The target was a peptidase from Alphaproteobacteria, possibly a single domain of it.

Target sequence: MGIDWSFISQLEGGRRLAGYVPAAVFSQSGVTVATGCDLGQRSRAEIDALEIPEALKAKLRPYAGLKTVQAEATLRERPLTLTETEAEALDEAVKKPIVDALASRYDAAVANVPGRLPFAELPEPAQTAIASVAFQYGPNLPARTPRFWQAATGQDWVRAVHELRNFGDAYPTRRRREADLLETVATV

Starting minibinder sequence: QLFDRKFEFPGEMADFMEKWFKENGLDFKDFIKFLAKNGEDFEKISSKRVSSYADYIEKYKKSR

Modelled complex:
């Protein structure tokens, strides 16, 4: 039970096991690994705070805060390679603050309504689809995506699928993938 | 400035870009189609920064 991180990773450009520095004119990119995890945007303290094994933290620390030419030089001298398990652990840890905030808001929204499940008890497709929207809009979905939020906290999966298919934003492919996933638990 | 904006979430960036396009007489969804025609997928460019699209915006404006 939980979020399908492979599904999320496919929506966000896929998982890279070898560290690289994105080619970017005007970018402040550093060494990037896993699903778009830019280590140049993180301090050593932020890496140390991730809920990942110490051995993985040790792999990541040398790249903390390094950007552009310095990141490229350091990566050239010290290639970064993760296992699939390490990359997934990193992906989960990076997303954990958003998931925790989302779950807290979701649970508060359903707490006093008989028969509604808390976030962590939802079917995996529902947890995954809702989290996927929150990764793009932040955990404050009542403010940012109120129609989808109302359907999702009402656990009306037919309506939630409809809202995803009629979202009207800049990410119609991602919304379609989320809707297709969520439809697997709808009673349509 | 447009190119200096950074957002916490990609949806925020996309909302900002759509508003900016509209205020400047441009069609954001048409821009997304322009990207696709030129081999780029707006959804797969993993960015929270408008600056990642700067060159494409300039090319789009010239293509009109």
């Amino acid at each position: 039970m939980g979020i399908d991180w492979s599904f999320i990773s496919q929506l966000e450009g896929g998982r890279r096991l070898a560290g690289y520095v994105p080619a970017a004119v005007f970018s402040q990119s550093g060494v990037t690994v896993a699903t778009g995890c830019d280590l140049g945007q993180r301090s050593r303290a932020e890496i140390d705070a991730l809920e990942i094994p110490e051995a993985l933290k040790a792999k990541l620390r040398p790249y903390a805060g390094l950007k552009t030419v310095q990141a490229e030089a350091t990566l050239r001298e010290r290639p970064l390679t993760l296992t699939e398990t390490e990359a997934e652990a990193l992906d989960e840890a990076v997303k954990k603050p958003i998931v925790d905030a989302l779950a807290s808001r979701y649970d508060a929204a359903v707490a006093n309504v008989p028969g509604r499940l808390p976030f962590a008890e939802l079917p995996e497709p529902a947890q995954t689809a809702i989290a996927s929207v929150a990764f793009q809009y932040g955990p404050n979905l009542p403010a940012r995506t109120p129609r989808f939020w109302q359907a999702a906290t009402g656990q009306d999966w037919v309506r939630a699928v409809h809202e995803l298919r009629n979202f009207g934003d800049a990410y119609p492919t991602r919304r379609r993938r989320e809707a297709d996933l969520l439809e697997t638990v709808a009673t349509v | 400035q447009l190119f200096d904006r950074k957002f916490e979430f990609p949806g925020e960036m996309a909302d900002f870009m759509e508003k900016w396009f509209k205020e400047n007489g441009l069609d954001f969804k048409d821009f997304i189609k322009f990207l696709a025609k030129n081999g780029e997928d707006f959804e797969k460019i993993s960015s929270k920064r408008v600056s990642s699209y700067a060159d494409y915006i300039e090319k789009y404006k010239k293509s009109r």

All structures and binding effects described here were computed rather than measured, and may be mistaken.

The first variant carried the binder substitutions K6->R + P10->W + D55->L. K6 had grazed target Q41, P10 in helix 1 had rested on target Q136 and hydrogen-bonded through its backbone to target Y171, and D55 had made no stable contact. Of the two designs, the starting one was predicted to be by far the better binder, and it remained the current lead. R6 reached target Q41, L55 met target V25, and W10 lay against target Q136 and Y171, its backbone now bonding to Q136. However, the salt bridge from binder E12 to target R144 and the packing of binder A14 on target Y171 disappeared. The bulky indole may have displaced helix 1, although it was not tested alone.

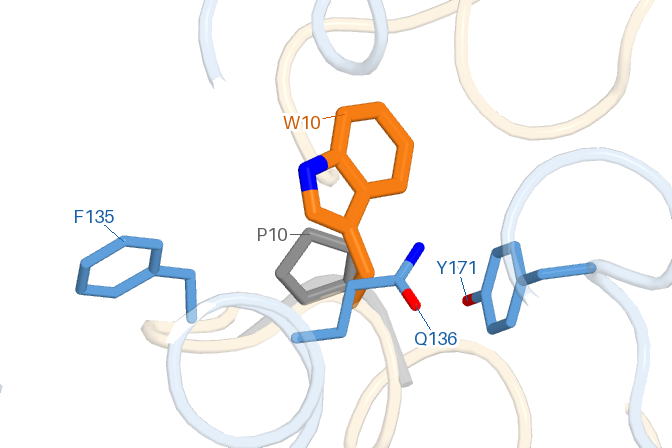
P10->W beside target F135, Q136 and Y171, with the old side chain in gray, the new one in orange and target residues in blue. Dashes in these pictures mark polar contacts in a single prediction; the text follows the consensus of the predictions, so the two can differ.

The next variant combined P10->V + F42->Y + E43->Y. Binder P10 had contacted target Q136 and Y171, and binder F42, in a loop, had covered target A170 and Y171. Neighboring E43 had lain against target Y171 and T173, hydrogen-bonding to T173 and to the backbone of T173 and R174. Here the substitutions sharply lowered predicted binding. No reliable complex emerged; loss of the glutamate's hydrogen bonds was a plausible cause, but the changes could not be separated.

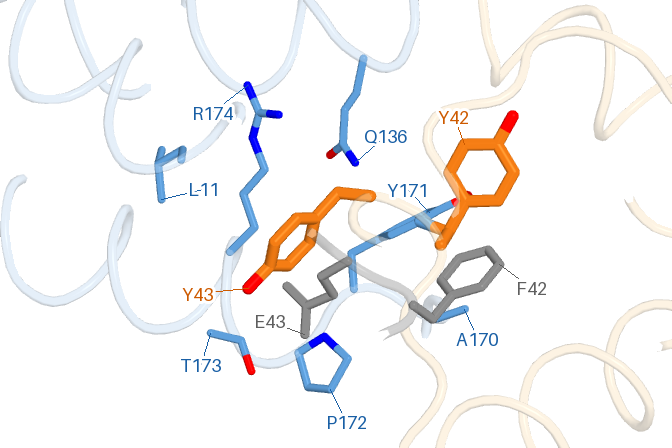
E43->Y and F42->Y with target L11, Q136 and A170 to R174.

F42->V alone replaced the binder ring that had covered target A170 and Y171. With this substitution, recognition of the target was expected to deteriorate. V42 only brushed A170 and no longer reached Y171, suggesting that a short, branched side chain could not span this nonpolar surface.

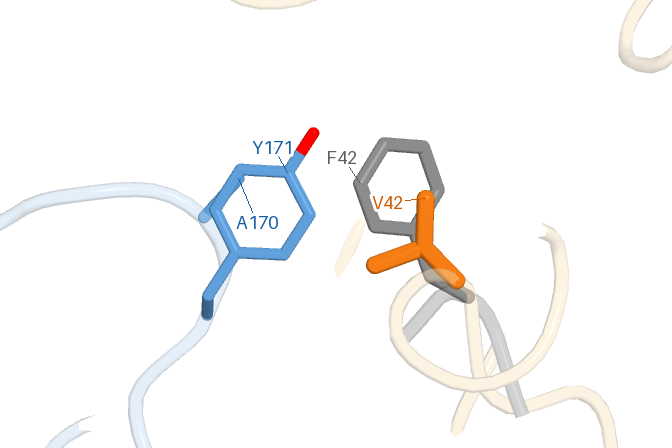
F42->V with target A170 and Y171.

E43->F changed the binder residue that had hydrogen-bonded to target T173 and R174. Between this variant and the current lead, the prediction strongly favored the lead. The variant could not be placed on the target with confidence. A carboxylate is well suited to accepting hydrogen bonds from backbone amides and a threonine hydroxyl, whereas a phenyl ring would probably leave those groups without a partner.

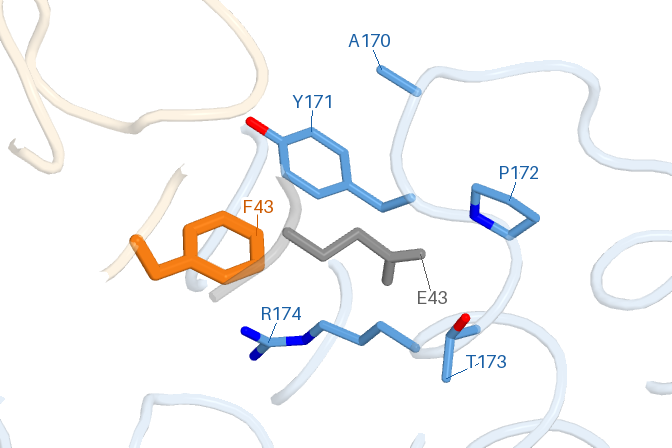
E43->F with target A170 to R174, the variant overlaid on the earlier design's pose.

D55->N altered a position in binder helix 3 that had no persistent target contact. The substitution raised predicted binding, and the variant became the current lead. N55 only skimmed target V25, but binder E40 now met target F26 and binder K44 met target G13, while binder R49 came near the like-charged target K67. Removing a negative charge may have let this side of the binder settle closer, though the contact of N55 itself explained little.

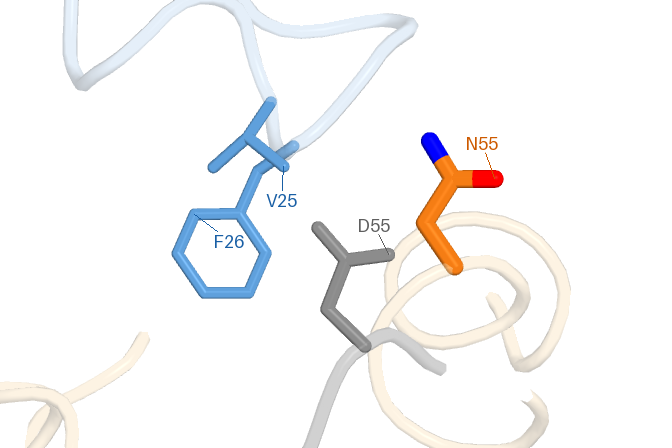
D55->N with target V25 and F26.

E12->N replaced a glutamate in binder helix 1 that had leaned on target R144 and formed a salt bridge with it. Modelled recognition of the target deteriorated greatly. N12 still hydrogen-bonded to R144, but the binder shifted, pulling its E40 and I45 off target F26 and its K44 off target G13. The shorter side chain may have reached the arginine only at the expense of packing elsewhere.

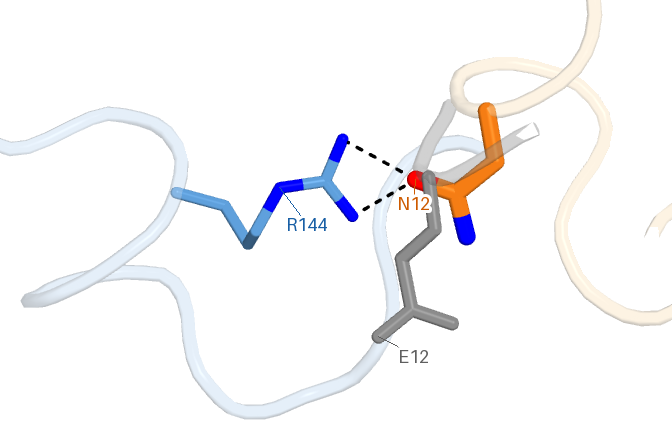
E12->N with target R144.

F9->Y + E43->Y + R49->L altered three binder loop positions. F9 had nestled among target I98, Y137, G138 and P139, E43 had bonded to target T173 and R174, and R49 had touched target Q28 near K67. Of the two designs, the current lead was computed to be much the better binder. The variant had no dependable binding mode. Since an aromatic residue at 43 had produced the same result alone, E43->Y was the likeliest cause, and little could be inferred about the other changes.

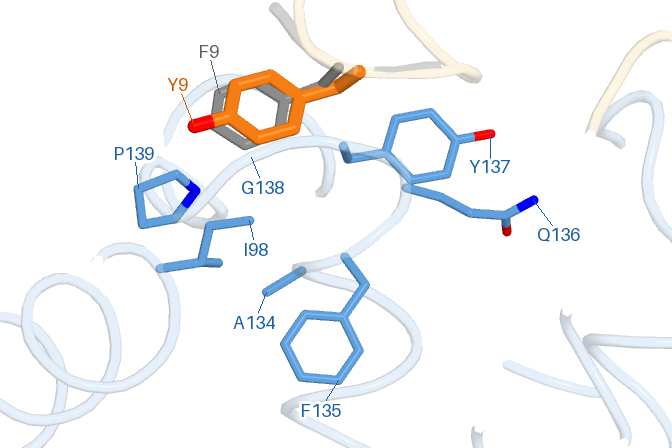
F9->Y with target I98 and A134 to P139.

Y56->A removed a ring in binder helix 3 that had rested on target V25 and F26. Predicted binding held about steady, and the current lead was retained. A56 made only marginal contact with V25, binder S52 lost a hydrogen bond to the backbone of target S27, and binder R49 moved away from target K67. The ring's contacts were probably peripheral, or their loss was offset by relief of charge repulsion.

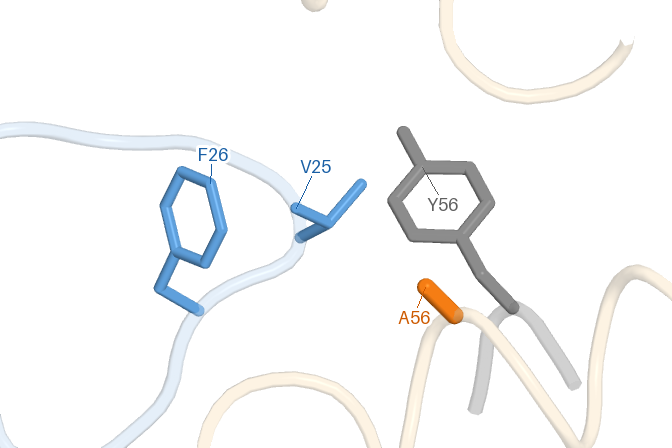
Y56->A with target V25 and F26.

A14->F + D15->I + Y53->M followed. In the binder, A14 had sat against target Y171, D15 had formed a salt bridge with target R144, and Y53 had touched target F26. Recognition was expected to fall off steeply. F14 spread over target D169, A170 and Y171, I15 met target Y137 and R144, and M53 made no lasting contact. The binder shifted, its S46 gaining a hydrogen bond to target Y171 while its E40, K44 and I45 left target F26 and G13. Crowding at 14 and the missing salt bridge may both have contributed.

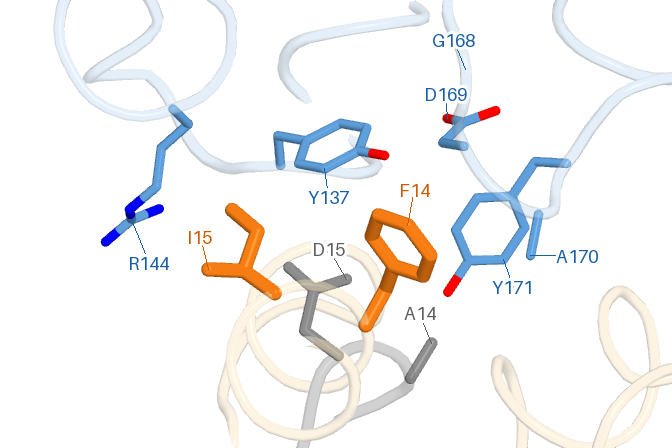
A14->F and D15->I with target Y137, R144 and G168 to Y171.

F9->Y + E12->Q + E40->V changed the binder ring lying among target I98 and Y137 to P139, the glutamate paired with target R144, and a loop residue resting on target F26. Of this variant and the current lead, the variant was the better predicted binder, and all three substitutions were carried forward. Y9 kept the phenylalanine's contacts, Q12 lightly touched target Q136 and Y137, and V40 grazed target F26. Binder Y53 and Y56 loosened from F26, and binder S52 lost its bond to target S27. These contacts did not explain the gain, and no one substitution could be credited. The salt bridge at 12 was evidently dispensable here, so the earlier asparagine result probably reflected geometry more than charge.

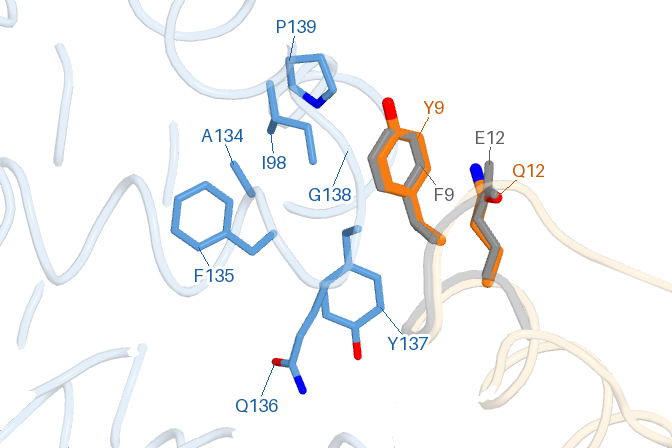
F9->Y and E12->Q with target I98 and A134 to P139.

In Y9->S + G11->F + Y56->F, binder Y9 had contacted target I98 and Y137 to P139, G11 had made a backbone-to-backbone hydrogen bond with target Q136, and Y56 had touched target V25. Together the substitutions greatly lowered computed binding. No credible docked structure resulted. Serine would leave the site of the ring largely empty, and phenylalanine at 11 could block the close backbone approach that glycine allowed; either might have sufficed.

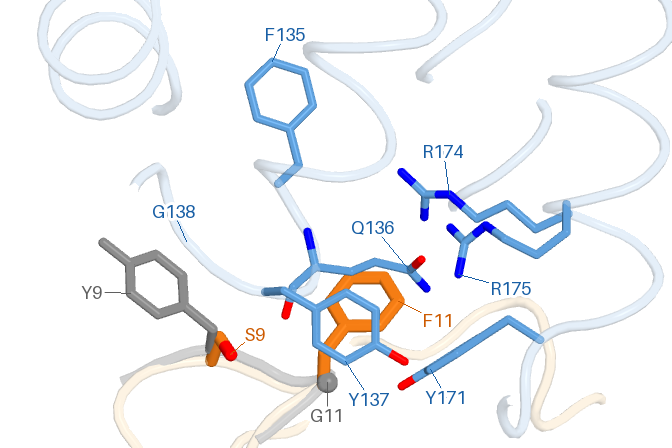
Y9->S and G11->F with target F135 to G138, Y171, R174 and R175, the variant overlaid on the earlier design's pose.

K6->V + D15->E + F42->R replaced binder residues that had, respectively, grazed target Q41, paired with target R144, and covered target A170 and Y171. Recognition was predicted to deteriorate severely. The binder's placement became uncertain. Arginine probably suited the nonpolar patch poorly, and the longer acid at 15 may have disturbed the salt bridge, but neither was isolated.

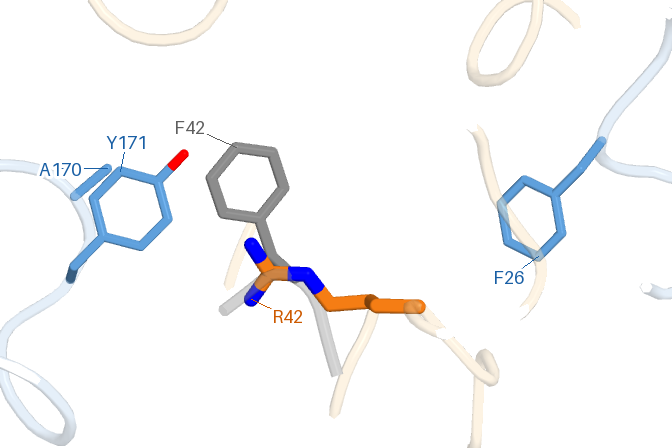
F42->R with target F26, A170 and Y171, the variant overlaid on the earlier design's pose.

F42->Y added a hydroxyl to the binder ring on target A170 and Y171. Neither the variant nor the current lead was clearly the better modelled binder, so the lead stood. Y42 stayed against Y171 and hydrogen-bonded to it, but no longer packed against A170. Set beside the valine result, this suggested that the ring mattered and the hydroxyl added little.

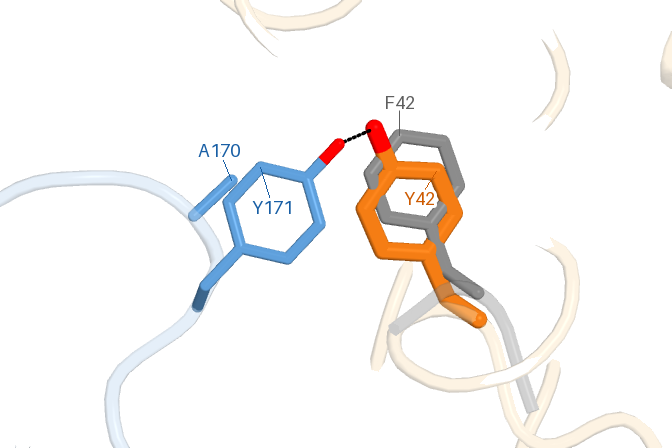
F42->Y with target A170 and Y171.

F28->Y modified a residue in binder helix 2 that had rested on target A170. Here predicted binding was essentially unchanged, and the substitution was not kept. Y28 only brushed A170, and binder I32 and F42 also lost their packing there. Close contact with this alanine apparently contributed little.

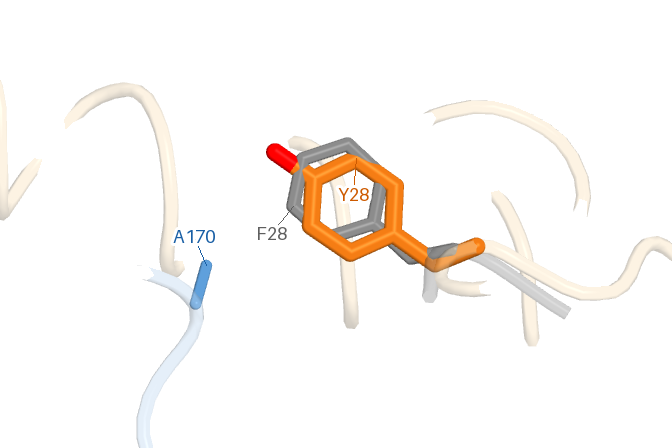
F28->Y with target A170.

E43->V + S46->N + Y53->D changed the binder glutamate bonded to target T173 and R174, a loop serine without stable contact, and a tyrosine just touching target F26. Expected recognition worsened dramatically. The binder adopted a different orientation, with V43 against target Y137 and neither N46 nor D53 steadily engaged. This again suggested that the hydrogen bonds of E43 fixed the binder's position.

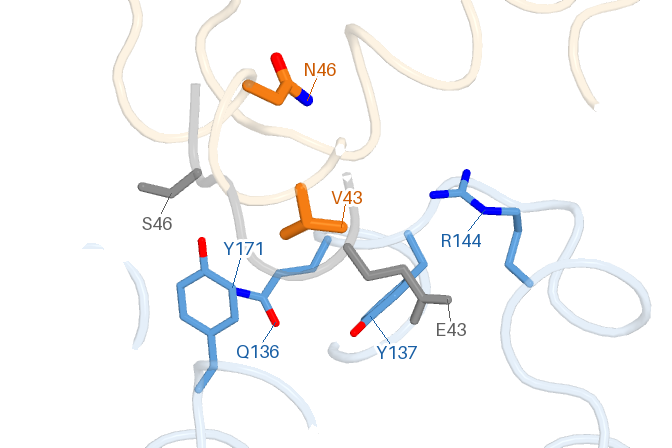
E43->V and S46->N with target Q136, Y137, R144 and Y171, the old binder overlaid on the new pose.

Y9->M replaced the binder ring set among target I98, Y137, G138 and P139. Of the two designs, the current lead was predicted to bind better. M9 contacted target I98 and F135 to G138 but missed P139. Binder Q12 gained a hydrogen bond to the backbone of target Y137 and contact with target R144, while binder D15 lost its salt bridge to R144 and binder F42 left target A170. A flexible chain probably braced this region less well than a flat ring.

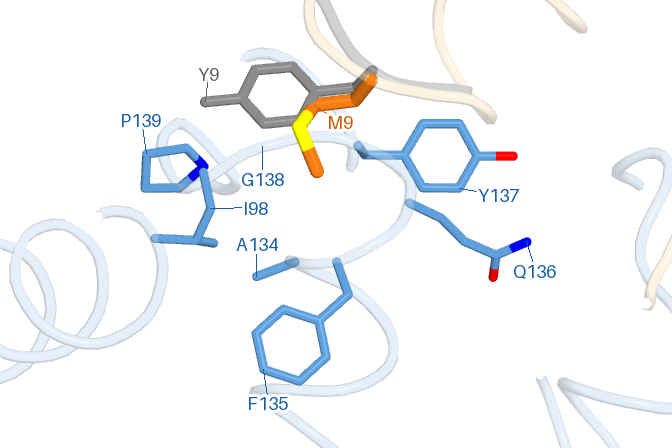
Y9->M with target I98 and A134 to P139.

The best design overall carried F9->Y + E12->Q + E40->V + D55->N. It was predicted to bind far better than the starting design, with a confidently modelled interface.

Final sequence: QLFDRKFEYPGQMADFMEKWFKENGLDFKDFIKFLAKNGVDFEKISSKRVSSYANYIEKYKKSR

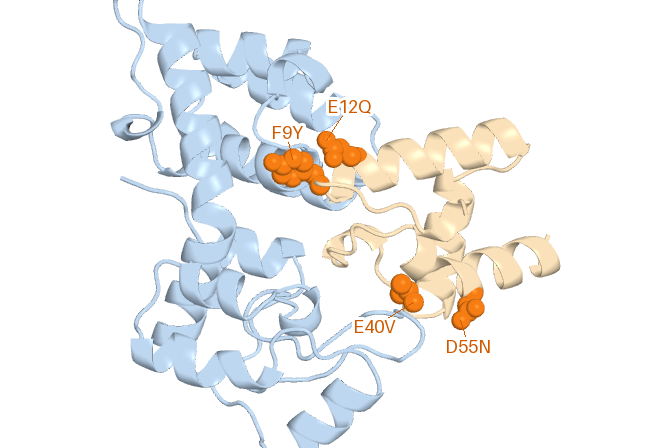
The final complex, with the target in pale blue, the binder in pale orange and side chains differing from the start as orange spheres.

Overall, the predictions favored a glutamate at binder position 43 to hydrogen-bond with target T173 and R174, and aromatic rings at 9, against target I98 and Y137 to P139, and at 42, against target Y171. They also favored leaving P10, G11 and A14 compact near target Q136 and Y171 and keeping D15 paired with target R144, although these positions were changed only in combination. Neutral asparagine was preferred to aspartate at 55, and glutamine was accommodated at 12, whereas positions 28 and 56 tolerated the changes tried. The changes to avoid were aromatic or nonpolar residues at 43, loss of the ring at 9 or 42, asparagine at 12 and, more tentatively, added bulk on the target-facing side of helix 1.